How do you hold on to a surface that offers exposed backbone, greasy patches and positive charges side by side? A binder has to satisfy hydrogen bonds, cover hydrophobic groups and accommodate lysines and arginines, all within a small area. That is the problem posed by our target, a FeoA domain-containing protein from Lachnospiraceae.

Here is the target: MTLTEGKIGCVYQVERLQVKETVTRRLEALGVNEQTKITILNNKRNGSTIIRVRGTRLALGRLITDGIFIKEVQG

And here is our starting design, a 72-residue minibinder: MNFSEKQLKEIKELGELARKLGASEDFTDFAVEAFKDALREKNANGEKIKSVEFFYDDDGRPDAMAVKAKKQ

A model of the two together, with the target as the first chain:
């Protein structure tokens, strides 16, 4: 499933990043990579999502959230 | 929402910066909401905002923002 589809308050694990390389490098520098656990703090109907990773909040637009693939922490 | 006068100024300045960088109204509002959420956590937990960084799409407009906070 994509990050766009994630639910507020839930914890997911990043499965794969399919966004442009510059964004991938920035996300990885912030600690977001495969197997990283993230928490969804808020989202909007347009697909924009706020997540927390450690001490960082990320406000991500839909093009980015549609390219971040996540899975439930317990599968 | 109980922001200090300083915090209200920071919120206004963030919105102005996002617009200056070419952000849409929708993204500007969303970025402002994310920043407000960080300030609420500062007020509740004593976290301090360390940095704010924008990421840009192929048109050079902001389409992501990272707010780093110091600490637990």
């Amino acid at each position: 499933m994509t990050l766009t589809e994630g639910k507020i308050g839930c914890v997911y694990q990043v499965e794969r990043l399919q966004v442009k390389e510059t964004v991938t490098r920035r996300l990885e520098a912030l600690g977001v990579n495969e197997q990283t656990k993230i928490t969804i703090l808020n989202n909007k109907r347009n697909g924009s999502t706020i997540i927390r990773v450690r001490g960082t909040r990320l406000a991500l637009g839909r093009l980015i959230t549609d390219g971040i693939f996540i899975k439930e922490v317990q599968g | 929402m109980n922001f200090s006068e300083k915090q209200l100024k920071e919120i206004k300045e963030l919105g102005e910066l996002a617009r200056k960088l070419g952000a849409s109204e929708d993204f500007t509002d969303f970025a402002v909401e994310a920043f407000k959420d960080a300030l609420r956590e500062k007020n509740a937990n004593g976290e301090k905002i360390k940095s704010v960084e924008f990421f840009y799409d192929d048109d050079g407009r902001p389409d992501a923002m990272a707010v780093k906070a110091k600490k637990q």

Every structure and outcome you will see is computed, and only experiments could confirm them.

The binder lays its second strand along the target's backbone from G55 to G61. Its second helix covers the target's face around I50, and its first strand approaches the target's R26. We compare each candidate with the current lead, initially this starting design.

## Candidate 1: E53V and M65F

Binder E53 forms a salt bridge with target R26, while binder M65 pairs its backbone with target A59. Per the model, E53V and M65F probably lower affinity, so we keep the starting design. The salt bridge goes, the backbone bond stays, and binder E33 gains a hydrogen bond to target N42. The lost charge pair or the stiffer ring could be responsible.

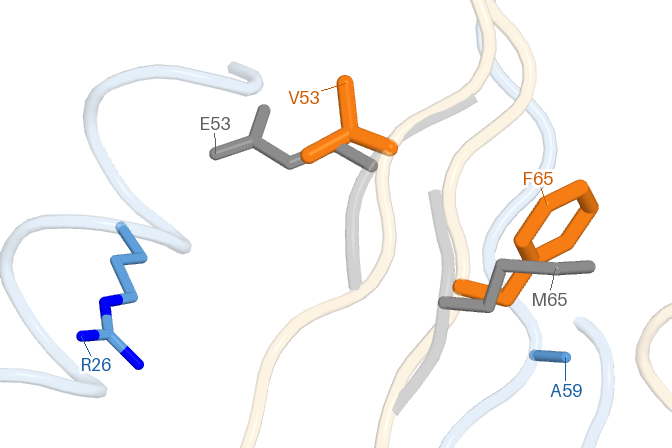
M65F and E53V near target R26 and A59, with old side chains gray, new ones orange and target residues blue. These views use one predicted model apiece and draw its polar contacts as dashes; the text follows the consensus of the predictions, so the two can differ.

## Candidate 2: E53Y and A64G

Again we replace the partner of target R26, now along with binder A64, which rests against target L60. Introducing E53Y and A64G keeps predicted affinity about the same, and the lead stays. Tyrosine only grazes R26, and glycine makes little contact. Perhaps that salt bridge is dispensable, which would cast suspicion on M65F.

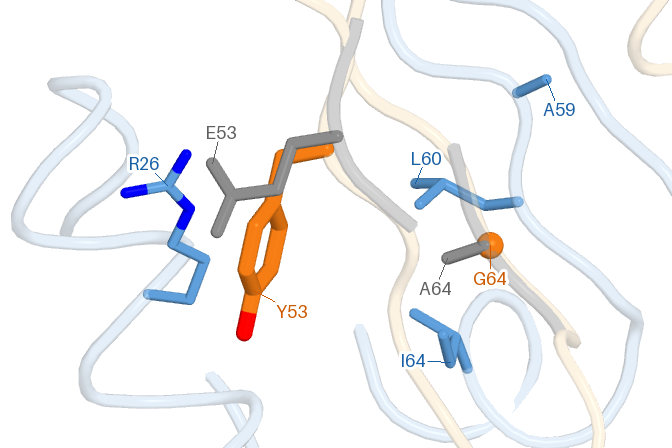
A64G and E53Y with target R26, A59, L60 and I64.

## Candidate 3: F27W and V67R

Binder F27 brushes target A59, and binder V67 shares a backbone hydrogen bond with target R57. With F27W and V67R, predicted binding weakens sharply, and we discard the pair. No reliable pose emerges, so contacts cannot explain this. A bigger ring might crowd the interface, or replacing valine might unsettle the strand.

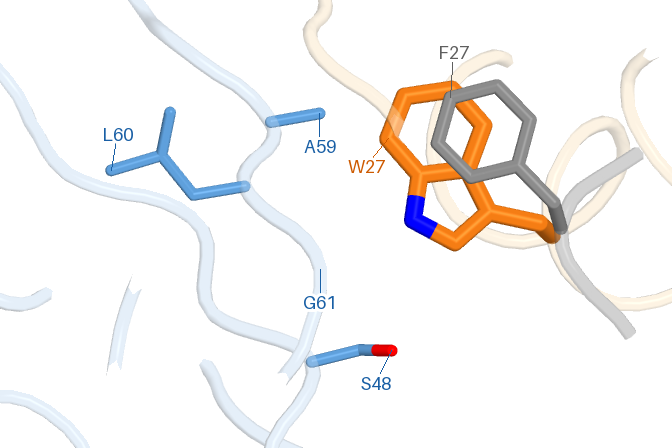
F27W with target S48, A59, L60 and G61.

## Candidate 4: F30W and E53K

Binder F30 lies against target K44, S48, T49, I50 and A59, and E53 has its bridge to target R26. Grafting F30W and E53K onto the current lead leaves its modelled grip about unchanged, so neither is kept. Tryptophan spreads onto target N42 and N43 and hydrogen-bonds to the backbone of T49, while lysine finds no steady partner. The effects may cancel, or both may be small.

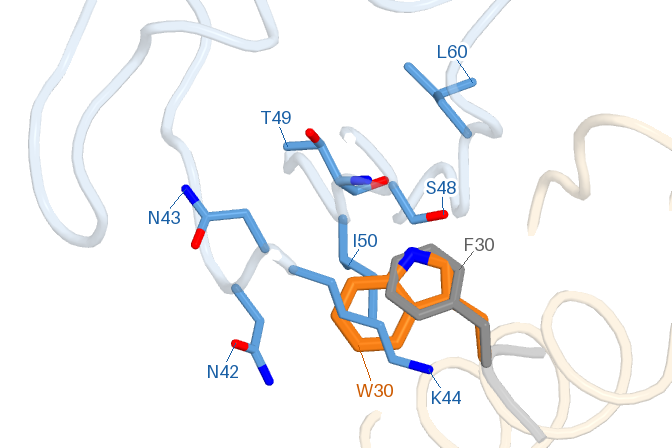
F30W with target N42, N43, K44, S48, T49, I50 and L60.

## Candidate 5: A38D and A69H

Binder A38 just reaches target R57, and binder A69 pairs its backbone with target G55. For A38D with A69H, the affinity prediction points down, and we move on. Aspartate gains a salt bridge to R57, but histidine loses the bond to G55. Fraying the end of the strand may cost more than an exposed charge pair returns.

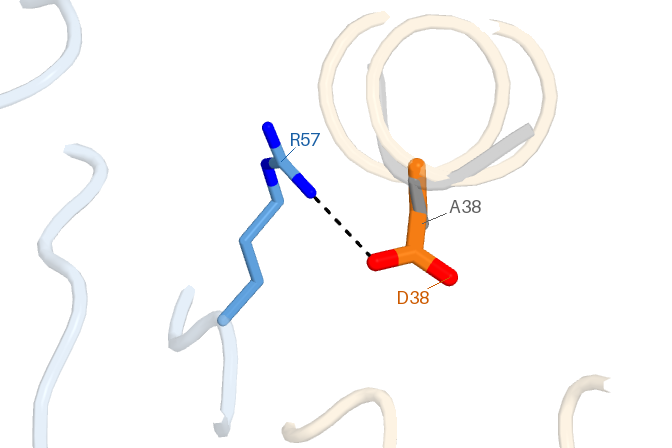
A38D beside target R57.

## Candidate 6: A34Q and A38V

Both alanines sit in the binder's second helix, A34 against target I50 and A38 at the fringe of target R57. The model suggests that A34Q and A38V lower affinity, so the alanines stay. Glutamine extends to target A59, valine adds little, and binder E41 stops leaning on R57. Larger side chains may keep this helix from settling closely.

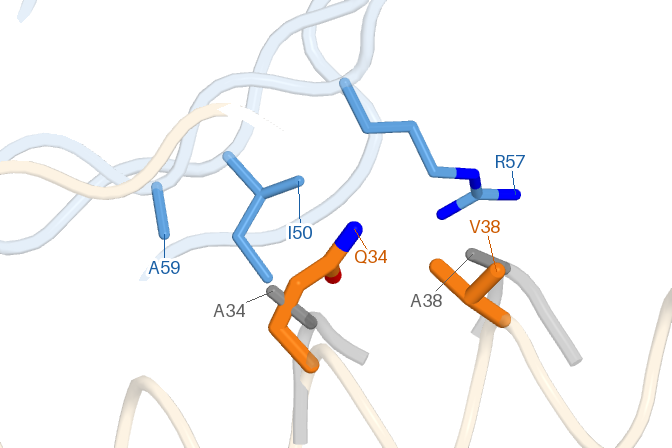
A34Q and A38V with target I50, R57 and A59.

## Candidate 7: V67T and K68T

Back on the second strand, binder V67 pairs with target R57, and binder K68 lies against target L30 and T56. Introducing V67T and K68T greatly lowers predicted affinity, and the lead is unchanged. We get no trustworthy pose to inspect. Both replacements of V67 have now accompanied this outcome, hinting that the position needs a hydrophobic side chain, though neither was tested alone.

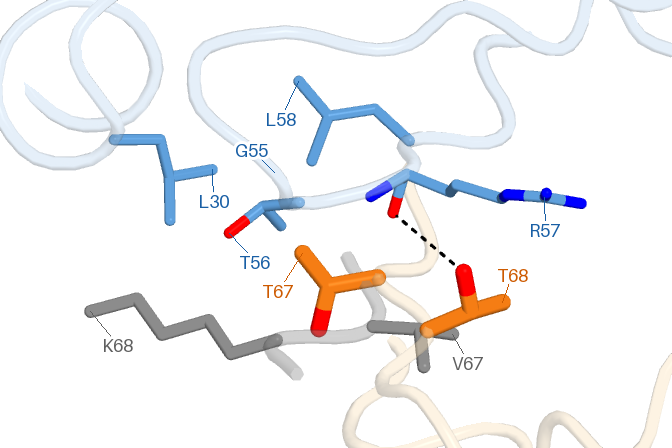
V67T and K68T with target L30, G55, T56, R57 and L58.

## Candidate 8: F30L and E41M

Binder F30 covers the patch around target I50, while binder E41 forms salt bridges with target R52 and R57. With F30L and E41M, predicted binding improves greatly, and this becomes the current lead.

Leucine keeps the ring's contacts and adds target L60. Methionine gives up the salt bridges but still lies along R57, which now pairs with binder D37. Binder F27 settles onto target A59, and binder E33 hydrogen-bonds to target N42. The helix may simply seat better, although we cannot divide the credit between the substitutions.

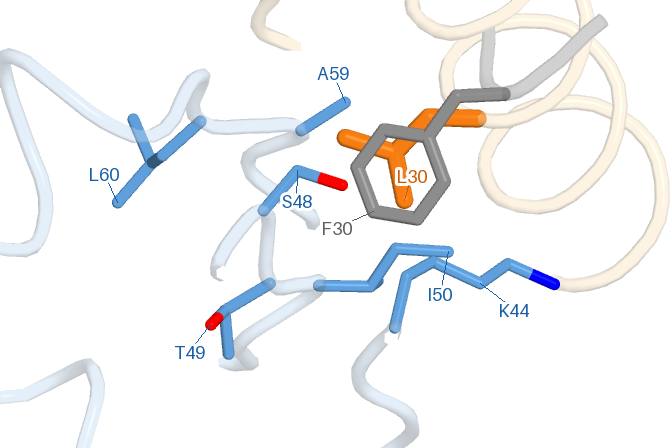
F30L with target K44, S48, T49, I50, A59 and L60.

## Candidate 9: D63Y and M65A

Binder D63 pairs its backbone with target G61 and touches target I64, while M65 pairs with target A59. Grafting on D63Y and M65A markedly loosens the modelled grip, so we drop them. Both backbone bonds survive, and tyrosine even reaches target V23. But binder L30 loses target L60, and binder E53 loses its bridge to target R26. Shrinking the methionine may remove support between the binder's strand and helix.

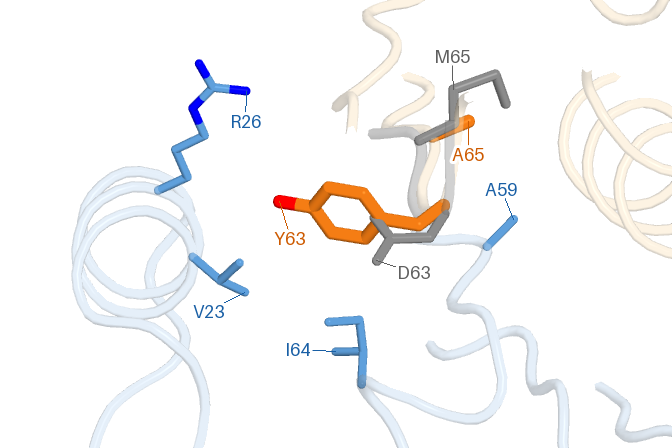
D63Y and M65A with target V23, R26, A59 and I64.

## Candidate 10: D37M and K68T

In the current lead, binder D37 bridges to target R57, and K68 only skims target G55 and T56. For D37M with K68T, the affinity prediction points up, and both are carried forward. Methionine trades the salt bridge for packing against target L41 and I50, and threonine hydrogen-bonds to T56. Covering greasy surface and adding a short polar link could both help. Notice that K68T is tolerated here, which makes V67T the likelier problem in candidate 7.

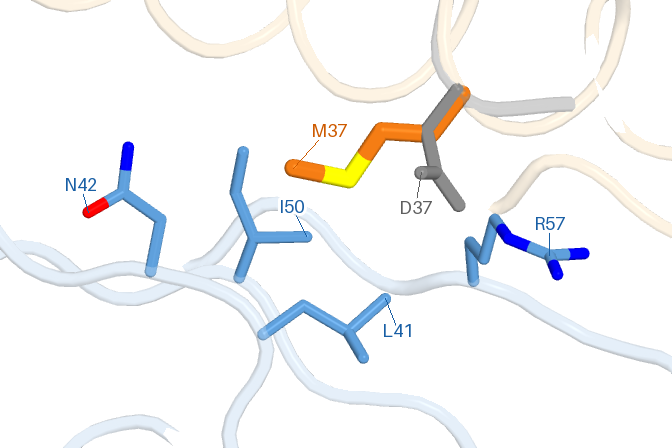
D37M with target L41, N42, I50 and R57.

## Candidate 11: L30T and E33L

Binder L30 fills the patch between target K44 and L60. Binder E33 touches target I50, hydrogen-bonds to N42 and bridges to K44. According to the model, L30T and E33L probably lower affinity, and the lead stands. Threonine no longer reaches K44, T49 or L60, and leucine at 33 packs without making polar bonds. Binder D26 picks up target K44 and S48, apparently too little compensation.

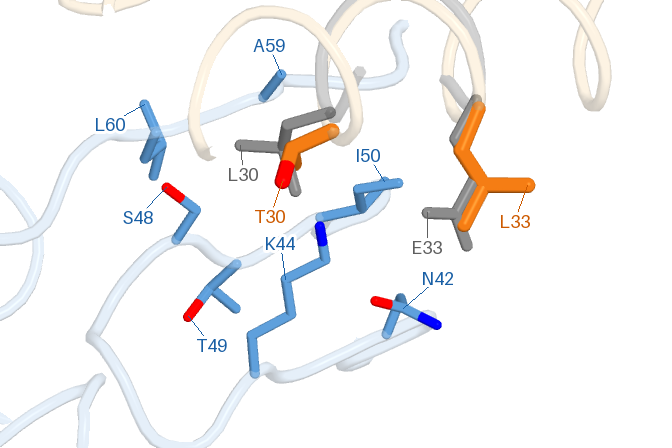
L30T and E33L with target N42, K44, S48, T49, I50, A59 and L60.

## Candidate 12: F27Y and D63L

Binder F27 now rests on target A59, and D63 still pairs with target G61. Introducing F27Y and D63L lowers predicted affinity steeply, so both are set aside. The model cannot place the binder with confidence, leaving the cause open. Each position has now appeared in two heavy losses, always beside another substitution.

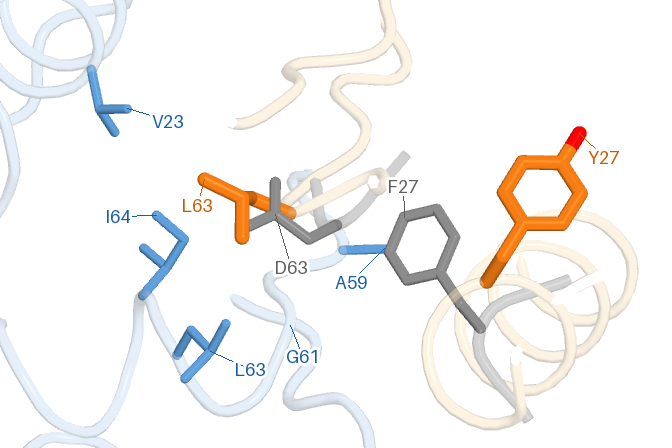
D63L and F27Y with target V23, A59, G61, L63 and I64.

## Candidate 13: A66K and A69G

Binder A66 lightly touches target L30, T56, R57 and L58, and A69 bonds to target G55. With A66K and A69G, binding is expected to weaken, and we keep the lead. Lysine presses against target L30, T56 and L58, and some contacts appear elsewhere. However, the G55 bond goes, as does binder T68's bond to target T56, and binder E53 and F55 lose target R26. As with A69H, a loosened strand end may contribute.

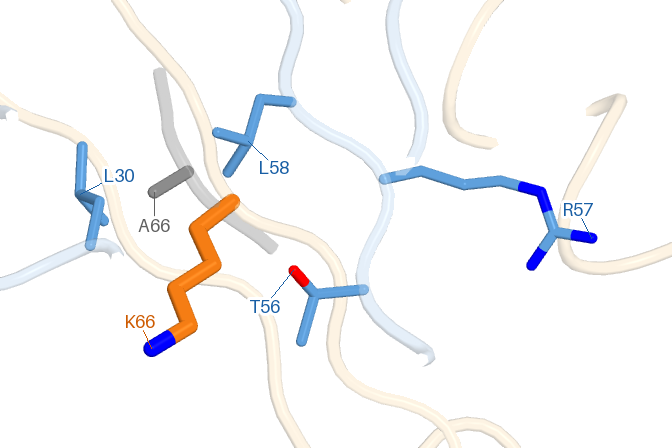
A66K with target L30, T56, R57 and L58.

## Candidate 14: M1H and F55M

Binder M1 has no steady contact with the target, while binder F55 lies against target R26. Grafting M1H and F55M onto the current lead improves its modelled grip, giving us a new lead. Histidine also stays clear, methionine still packs against R26, and binder E33 loses some packing against target N42. These contacts do not explain the gain, though a flexible chain might fit the arginine better.

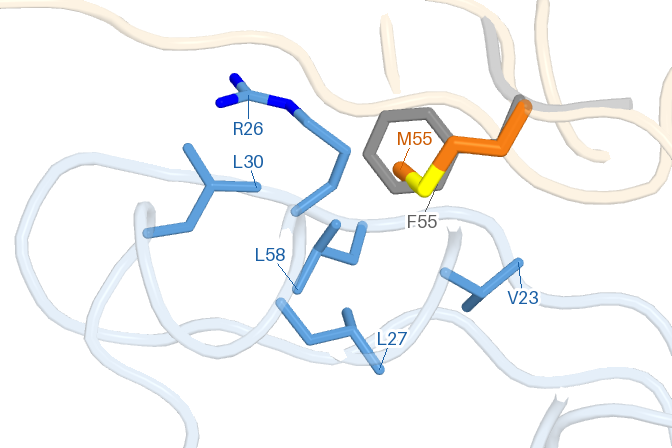
F55M with target V23, R26, L27, L30 and L58.

## Candidate 15: L30R and E53D

Binder L30 occupies its patch beside target K44, and E53 both packs against and bridges to target R26. For L30R with E53D, the affinity prediction falls sharply, and neither is kept. Arginine abandons most of the patch and brings positive charge close to K44, while binder E33 loses its bonds to target N42 and K44. Aspartate scarcely reaches R26. Since earlier candidates lost that bridge with little harm, the arginine is the stronger suspect.

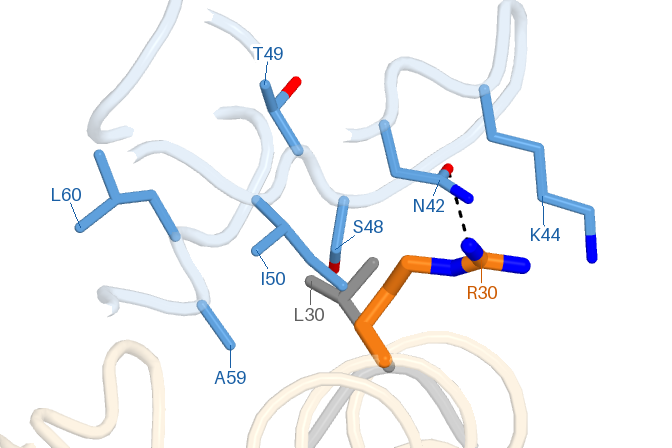
L30R with target N42, K44, S48, T49, I50, A59 and L60.

## Candidate 16: L30F and E33D

Here phenylalanine returns in place of binder L30 on the target's I50 patch, and we shorten E33, the partner of target N42 and K44. Per the model, L30F and E33D probably lower affinity a great deal, so the lead stays. The ring shifts toward target N42 and N43 and away from A59. Aspartate makes neither polar bond, and binder D26 loses target N46. Both fit and reach may matter.

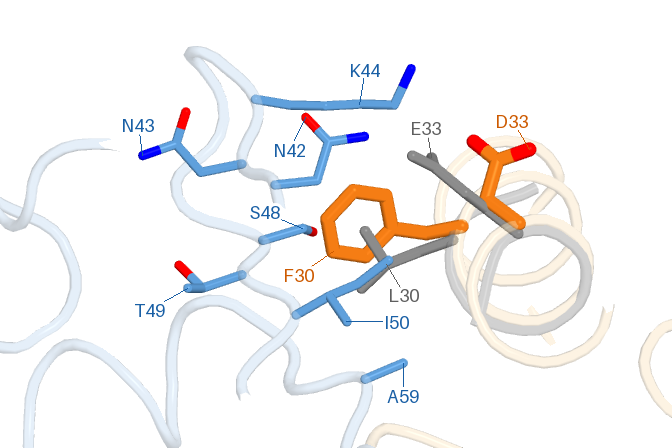
L30F and E33D with target N42, N43, K44, S48, T49, I50 and A59.

## Candidate 17: M37Y and D58G

Binder M37 covers target L41 and I50, and binder D58, in a loop, bridges to target K20. Introducing M37Y and D58G lowers predicted affinity, and we leave them out. Tyrosine keeps the packing and adds a hydrogen bond to L41's backbone, but glycine gives up the bridge, and binder D26, L30 and E53 each lose some contact. A floppier loop or the bulkier ring could be responsible.

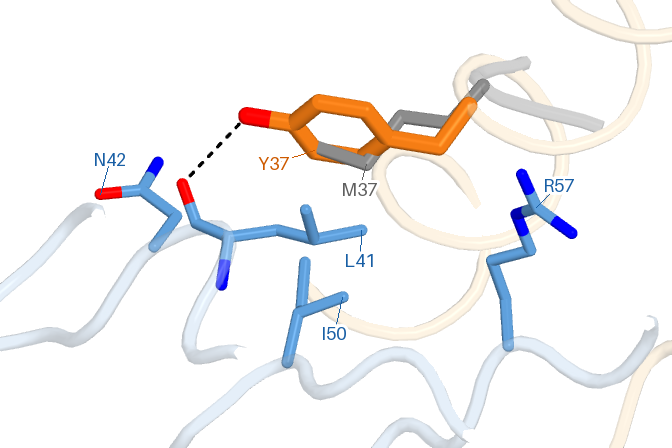
M37Y with target L41, N42, I50 and R57.

## What this target asks for

Our best design is candidate 14, carrying M1H, F30L, D37M, E41M, F55M and K68T. It is predicted to bind far better than the start, with a confidently modelled interface.

Here is its sequence: HNFSEKQLKEIKELGELARKLGASEDFTDLAVEAFKMALRMKNANGEKIKSVEFMYDDDGRPDAMAVTAKKQ

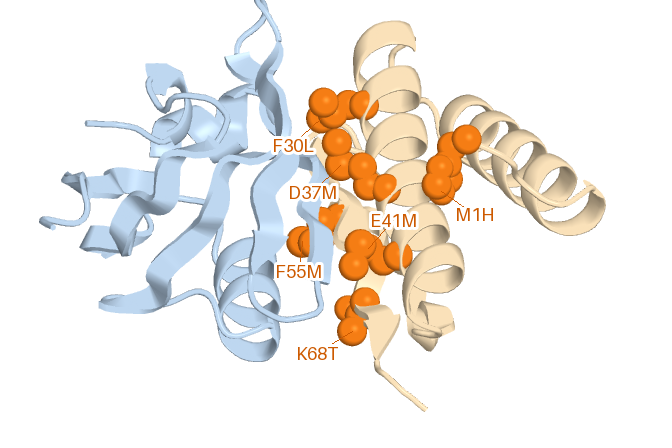
The final complex, with the target pale blue, the binder pale orange and side chains that differ from the start as orange spheres.

So what do the predictions favor? Remember that substitutions came in pairs, so individual preferences are inferences. The foundation is a strand whose positions 63, 65, 67 and 69 pair with the backbone of target G61, A59, R57 and G55. Keep aspartate, methionine, valine and alanine there, with threonine at 68 to reach target T56.

On the binder's helix, the predictions favor close hydrophobic packing: phenylalanine at 27, leucine at 30, alanine at 34 and methionine at 37, covering target A59, I50 and L41. Methionine at 41 came with the large gain, though it holds no steady contact in the final model. Around the edges, glutamate at 33 reaches target N42 and K44, aspartates at 26 and 58 meet target N46 and K20, and methionine at 55 and the more replaceable glutamate at 53 meet target R26.

Avoid positive charge at binder position 30, larger residues at 27, 34 and 38, and changes that loosen the strand's end. And be wary of chasing every arginine with an acid: two of the predicted gains here came while giving up salt bridges to target R57.